Designing a minibinder against a Bacillaceae glutaredoxin

This site on a Bacillaceae glutaredoxin poses a mixed chemical problem: greasy leucines lie among charged side chains and backbone groups that need hydrogen bonds once water is displaced. A 71-residue minibinder has to suit both kinds of surface. All structures and binding effects here are computed, not measured.

Target: MRNVILYTKNPCSLCDEAKMMLELLQKDYSFNLIERDIETNDEWMERYHLLIPCVIIGEESFDGSQIDWDTLVRALQNGE

Starting binder: NRKEIERKKKEYSERYEFYKEAFKNSTDRRVYNLIEMVKDNLETIGEFSEKRQIEILEKIKERLDELKAAL

The two are predicted to dock like this:
Amino acid sequence: MRNVILYTKNPCSLCDEAKMMLELLQKDYSFNLIERDIETNDEWMERYHLLIPCVIIGEESFDGSQIDWDTLVRALQNGE
Amino acid sequence: NRKEIERKKKEYSERYEFYKEAFKNSTDRRVYNLIEMVKDNLETIGEFSEKRQIEILEKIKERLDELKAAL
């Protein structure tokens, strides 16, 4: 089962929305959702603080401006 | 330099407020995401070192330019 990684912080309404979309998509696509709080890791903070929420699906990475339902569906379909 | 950082913070905050108003009725998801990301970056920028603040300001400018193009 593939992993989908979601980089977040708290509070973050865009992160909450991205998580909700991914949880709904788990009903139709098989993947583990791994949430990573960047405030708990210095490397994640340095790399992702400008990109939050950031979603990684396979080799594709999407920053917060790129995340919508159609984008996530397309990326999940490519990984099947 | 600190003076340049503070000048850009003021300038970009004013641009943010303009676009927030200009797009207040927009339903475009990408526009919404850009505005929220700029807002968060401006609110939290003071927590970072001066070197990091320069990088943050560069990213804020990119997103404000994307919003300008979306008008």
């Amino acid at each position: 089962m593939r992993n989908v990684i979601l980089y977040t912080k708290n509070p973050c309404s865009l992160c909450d929305e991205a998580k909700m979309m991914l949880e709904l998509l788990q009903k139709d696509y098989s993947f583990n959702l791994i949430e990573r709080d960047i405030e708990t890791n210095d490397e994640w903070m340095e790399r992702y603080h400008l990109l939050i929420p950031c979603v990684i699906i396979g080799e594709e990475s999407f920053d917060g401006s790129q995340i919508d339902w159609d984008t996530l569906v397309r990326a999940l379909q490519n990984g099947e | 330099n600190r003076k340049e950082i503070e000048r850009k913070k003021k300038e970009y905050s004013e641009r943010y407020e303009f676009y927030k108003e200009a797009f207040k009725n927009s339903t475009d998801r990408r526009v919404y995401n850009l505005i929220e990301m700029v807002k968060d970056n401006l609110e939290t920028i003071g927590e970072f070192s001066e070197k990091r603040q320069i990088e943050i300001l560069e990213k804020i400018k990119e997103r404000l330019d994307e919003l300008k193009a979306a008008l």

The binder meets the target mainly through helices 2 and 3. Each candidate makes one swap in the template, the best design so far, and is carried forward only if it improves on it. Target residues are always marked as such.

R30L changes a helix 2 arginine that grazes target S65 and Q66. Once the swap is made, the predicted interaction is preserved at about the template's level. Leucine rests against target Q66 and D68, polar partners that probably offer it little.

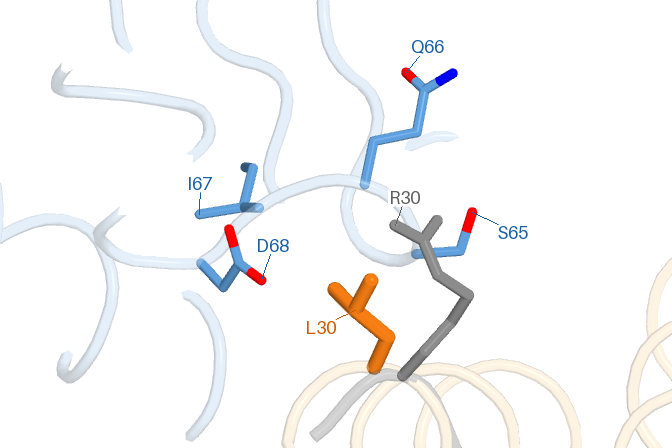
R30L beside target S65, Q66, I67 and D68, with the old side chain gray, the new one orange and target residues blue. Each close-up shows one of several predicted models, with close polar atoms joined by dashes; the description keeps to bonds found in a majority of the models.

K59V replaces a helix 3 lysine lying against target L50. The variant, modelled in complex with the target, is seemingly a far weaker binder. No reliable pose emerges. Short, branched valine may be a poor substitute for lysine's long, flexible hydrocarbon stem.

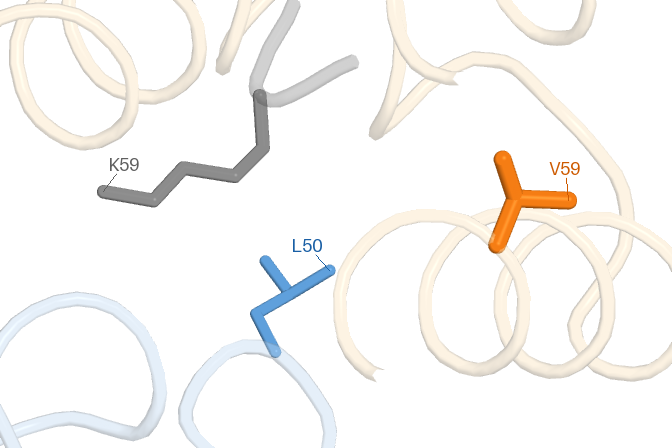
K59V laid onto the earlier design's pose, with target L50.

N33V alters a helix 2 asparagine that touches target S65 and hydrogen-bonds to the backbone of target G64 and I67. When it comes to this swap, predicted binding gets much worse. The binder's placement becomes uncertain, plausibly because a valine side chain cannot supply those bonds.

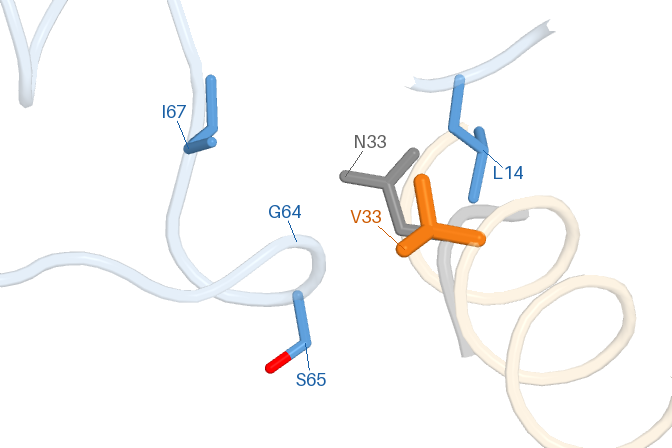
N33V with target L14, G64, S65 and I67.

R63I replaces a helix 3 arginine hydrogen-bonded to the backbone of target L50. The binder with R63I is a weaker predicted hit than the template. Isoleucine makes no lasting contact, and helix 2's contacts shift. Y32 moves its packing from target L14 to E17, L34 leaves target S65, D40 trades its salt bridge with target K9 for a bond to the target S13 backbone, and T44 hydrogen-bonds to target K9. These gains apparently fail to cover the losses.

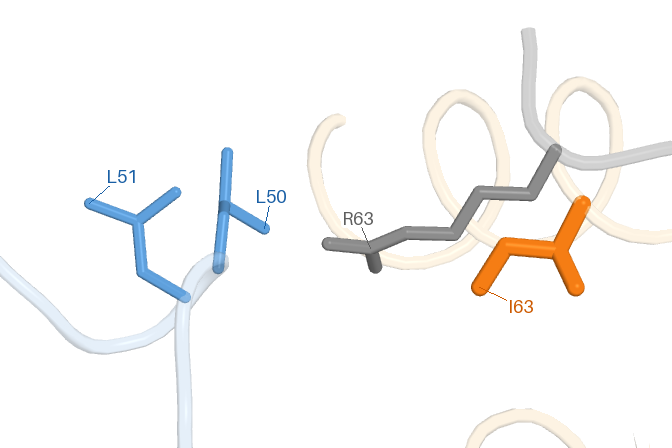
R63I with target L50 and L51.

V31A trims a helix 2 valine that has no consistent target contact. Once it is made, the modelled interaction is strengthened, and this candidate becomes the template. Alanine has no such contact either, so contacts do not explain the gain.

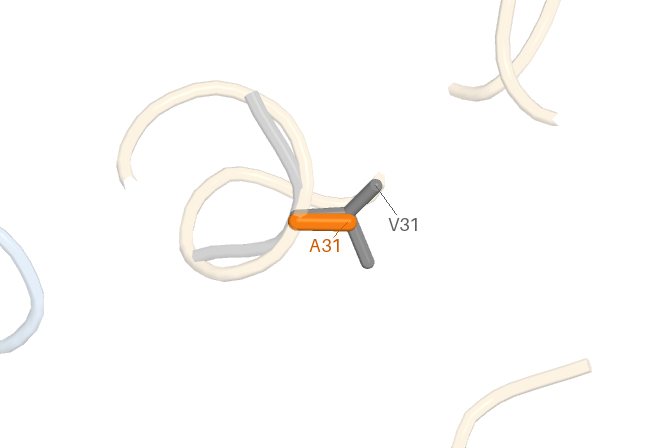
V31A, with no target residue near enough to draw.

R30K exchanges the arginine skimming target S65 and Q66 for another positive residue. Modelled with the target, the variant is seemingly no different as a binder. Lysine leans on target S65, evidently to little effect.

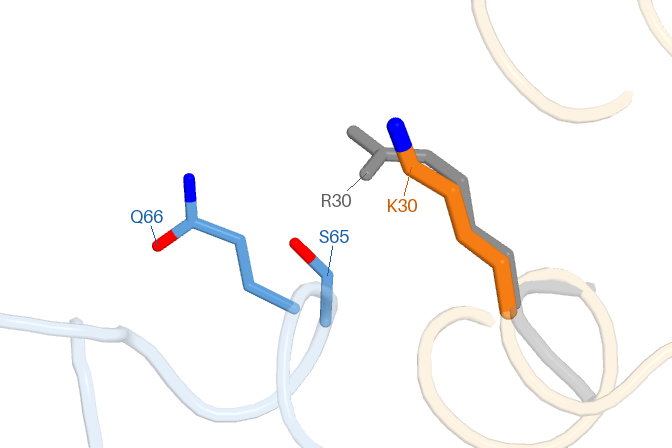
R30K with target S65 and Q66.

R52G removes a helix 3 side chain that forms a salt bridge with target E46 in the current template. Here, computed binding gets better, and the swap joins V31A in the template. Glycine holds no regular contact, leaving the gain unexplained, though the salt bridge appears dispensable.

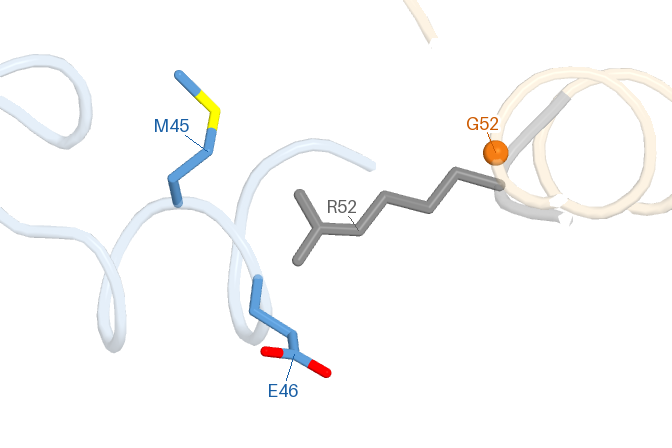
R52G with target M45 and E46.

K68E reverses a helix 3 charge that does not engage the target. The binder with K68E is predicted to be a comparable hit to the template. Glutamate also stays unengaged, which probably explains the indifference.

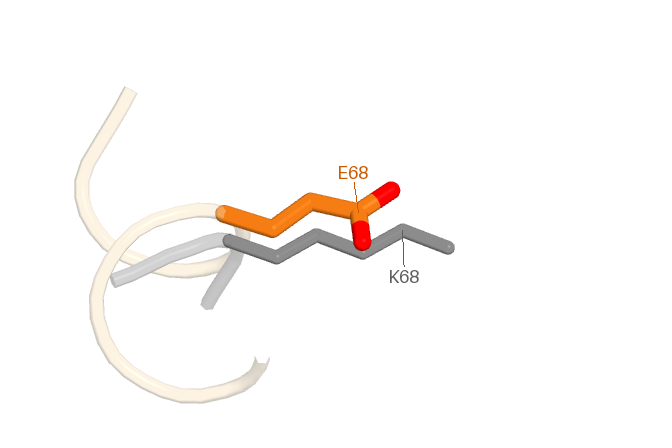
K68E, with no target residue near enough to draw.

M37Y changes a helix 2 methionine nestled against target L51, G64 and S65. Once the swap is made, the predicted interaction is severely undermined. No dependable arrangement is found, suggesting that a rigid ring cannot fit where slender methionine does.

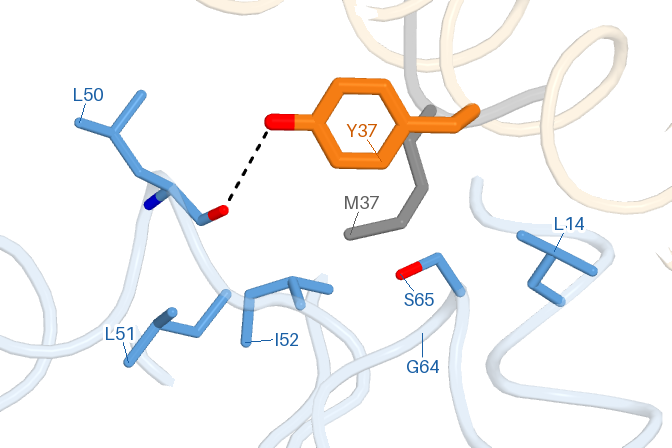
M37Y with target L14, L50, L51, I52, G64 and S65.

M37Q replaces that same methionine, against target L51, G64 and S65, with a polar residue of similar length. In the modelled complex, it appears a much weaker binder. Glutamine still touches target G64 and S65 and hydrogen-bonds to the backbone of target I52 and S65, but loses target L51. The new bonds probably cannot repay the lost hydrophobic contact and the cost of stripping water from an amide.

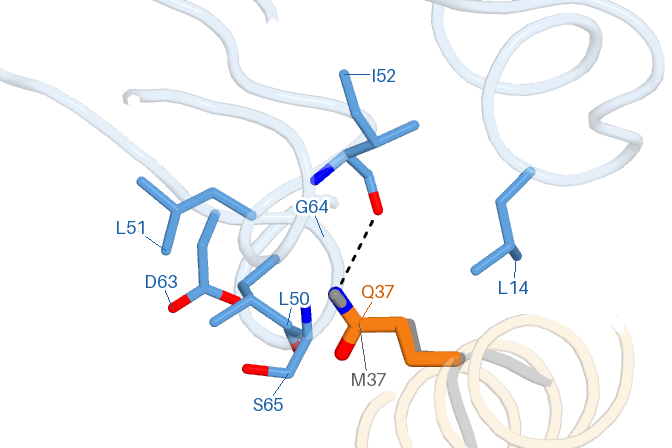
M37Q with target residues including L51, I52, G64 and S65.

K59Y puts an aromatic ring in place of the lysine on target L50. For this candidate, expected binding gets far worse. The complex cannot be placed with confidence. Together with K59V, this suggests that hydrophobicity cannot replace a slim, flexible shape here, although the lost charge may also matter.

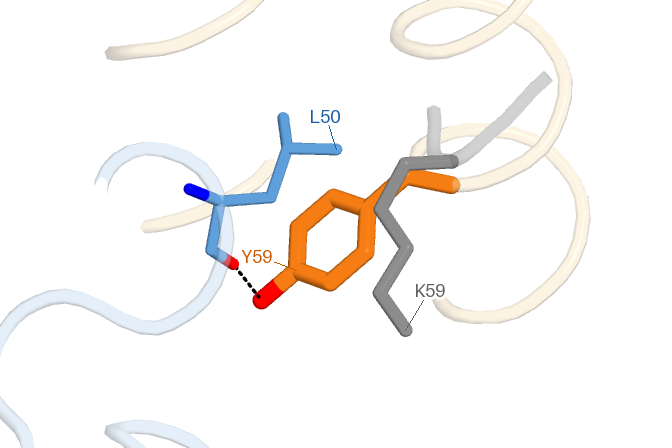
K59Y with target L50.

E36D shortens a helix 2 glutamate resting on target L14. The binder with E36D is a far weaker predicted hit than the template. Its pose is unresolved. Since the charge is unchanged, reduced reach or aspartate's lower helix propensity may be responsible.

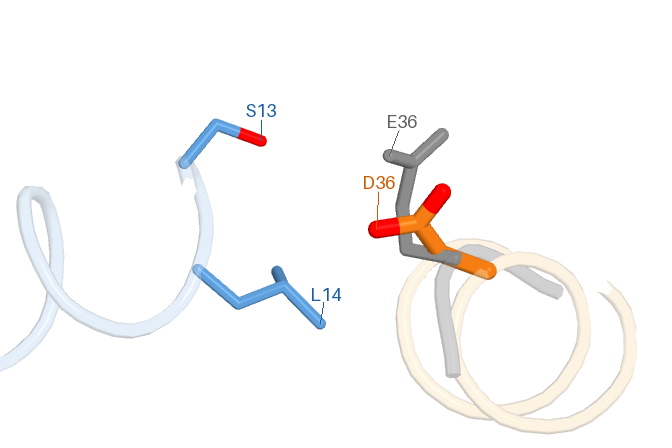
E36D with target S13 and L14.

R63Y replaces the arginine bonded to the target L50 backbone. Once it is made, the computed interaction is badly undermined. No trustworthy pose remains. Like isoleucine, tyrosine presumably cannot reproduce arginine's long reach and charged, hydrogen-donating tip.

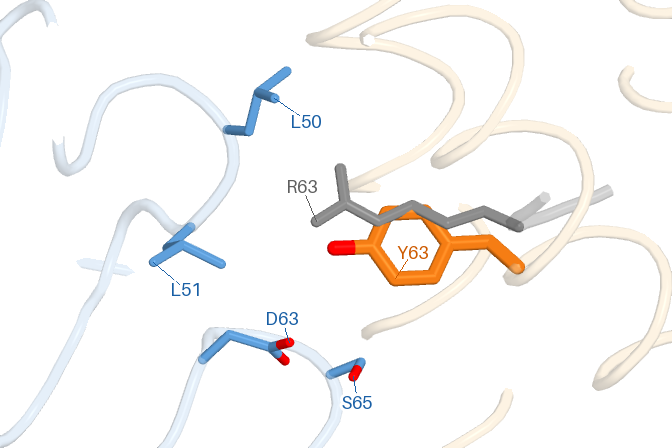
R63Y with target L50, L51, D63 and S65.

R30H substitutes histidine for the arginine brushing target S65 and Q66. The modelled variant seems to bind about as well as the template. Histidine touches target S65 and hydrogen-bonds to its backbone, but this position is probably too peripheral for that to count.

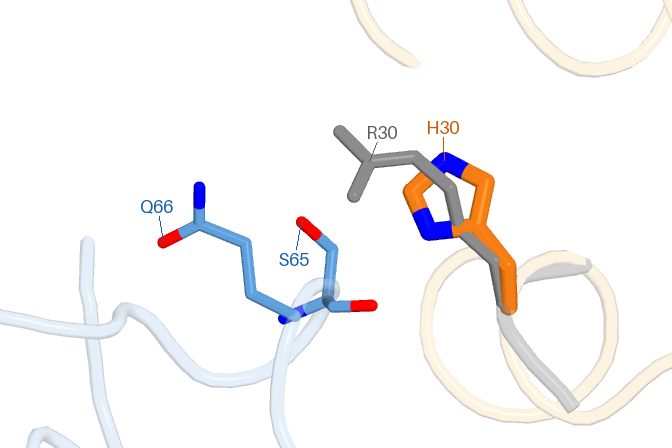
R30H with target S65 and Q66.

N41H enlarges a helix 2 asparagine that only just reaches target L50. With this swap, predicted binding gets better, and the template takes it on. Histidine settles against target L50, while R63 gains a salt bridge with target D63. Fuller coverage of the leucine and the new charge pair may both contribute.

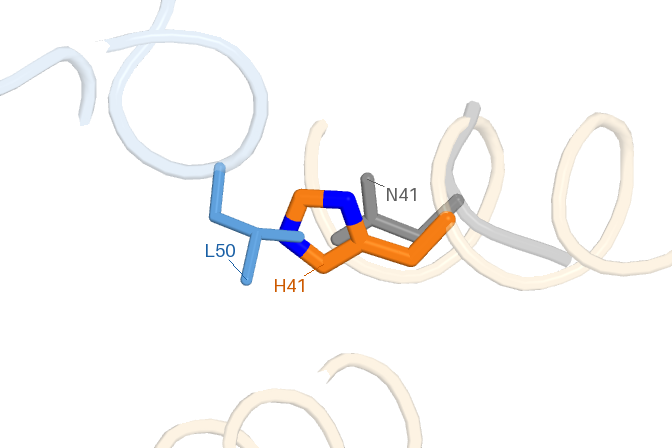
N41H with target L50.

F48N changes a loop phenylalanine lying on target H49. The binder with F48N is expected to be a comparable hit to the template. Asparagine gives up the contact, which apparently contributes little.

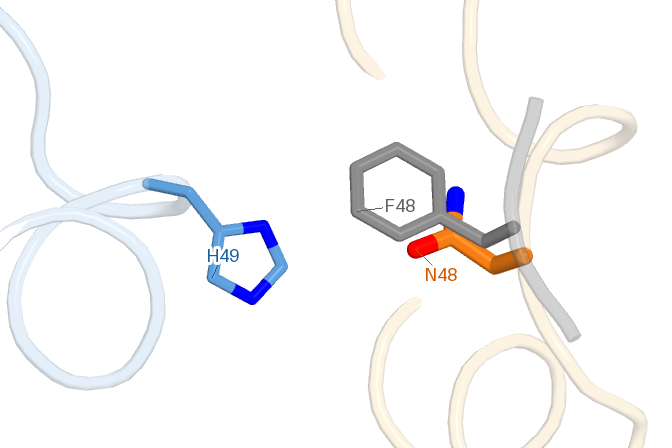
F48N with target H49.

The best design is V31A+R52G+N41H, predicted to bind far better than the start, with a confidently modelled interface.

Final binder: NRKEIERKKKEYSERYEFYKEAFKNSTDRRAYNLIEMVKDHLETIGEFSEKGQIEILEKIKERLDELKAAL

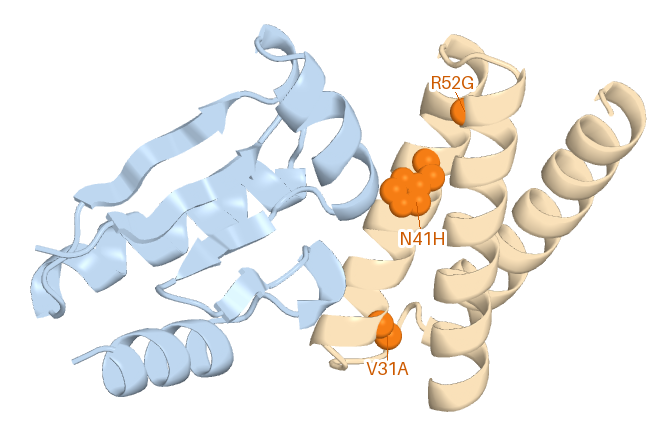
The final complex, with the target pale blue, the binder pale orange and side chains that differ from the start as orange spheres.

The predictions favor a binder that covers this target's leucines with well-fitted side chains and hydrogen-bonds to the nearby backbone. On helix 2, that means glutamate's length at 36 for target L14, flexible, nonpolar methionine at 37 for target L51, asparagine's amide at 33 for the backbone of target G64 and I67, and histidine at 41 for target L50. On helix 3, they favor lysine at 59 along target L50 and arginine at 63 for that residue's backbone and target D63. Salt bridges from R29 to target E17 and from D40 to target K9 are also present, though never directly tested.

Small residues are favored at 31 and 52 for unclear reasons, while 30, 48 and 68 tolerate the swaps tried. The predictions argue against β-branched residues at 33, 59 and 63, tyrosine at 37, 59 and 63, shortening 36, and trading hydrophobic contact at 37 for hydrogen bonds.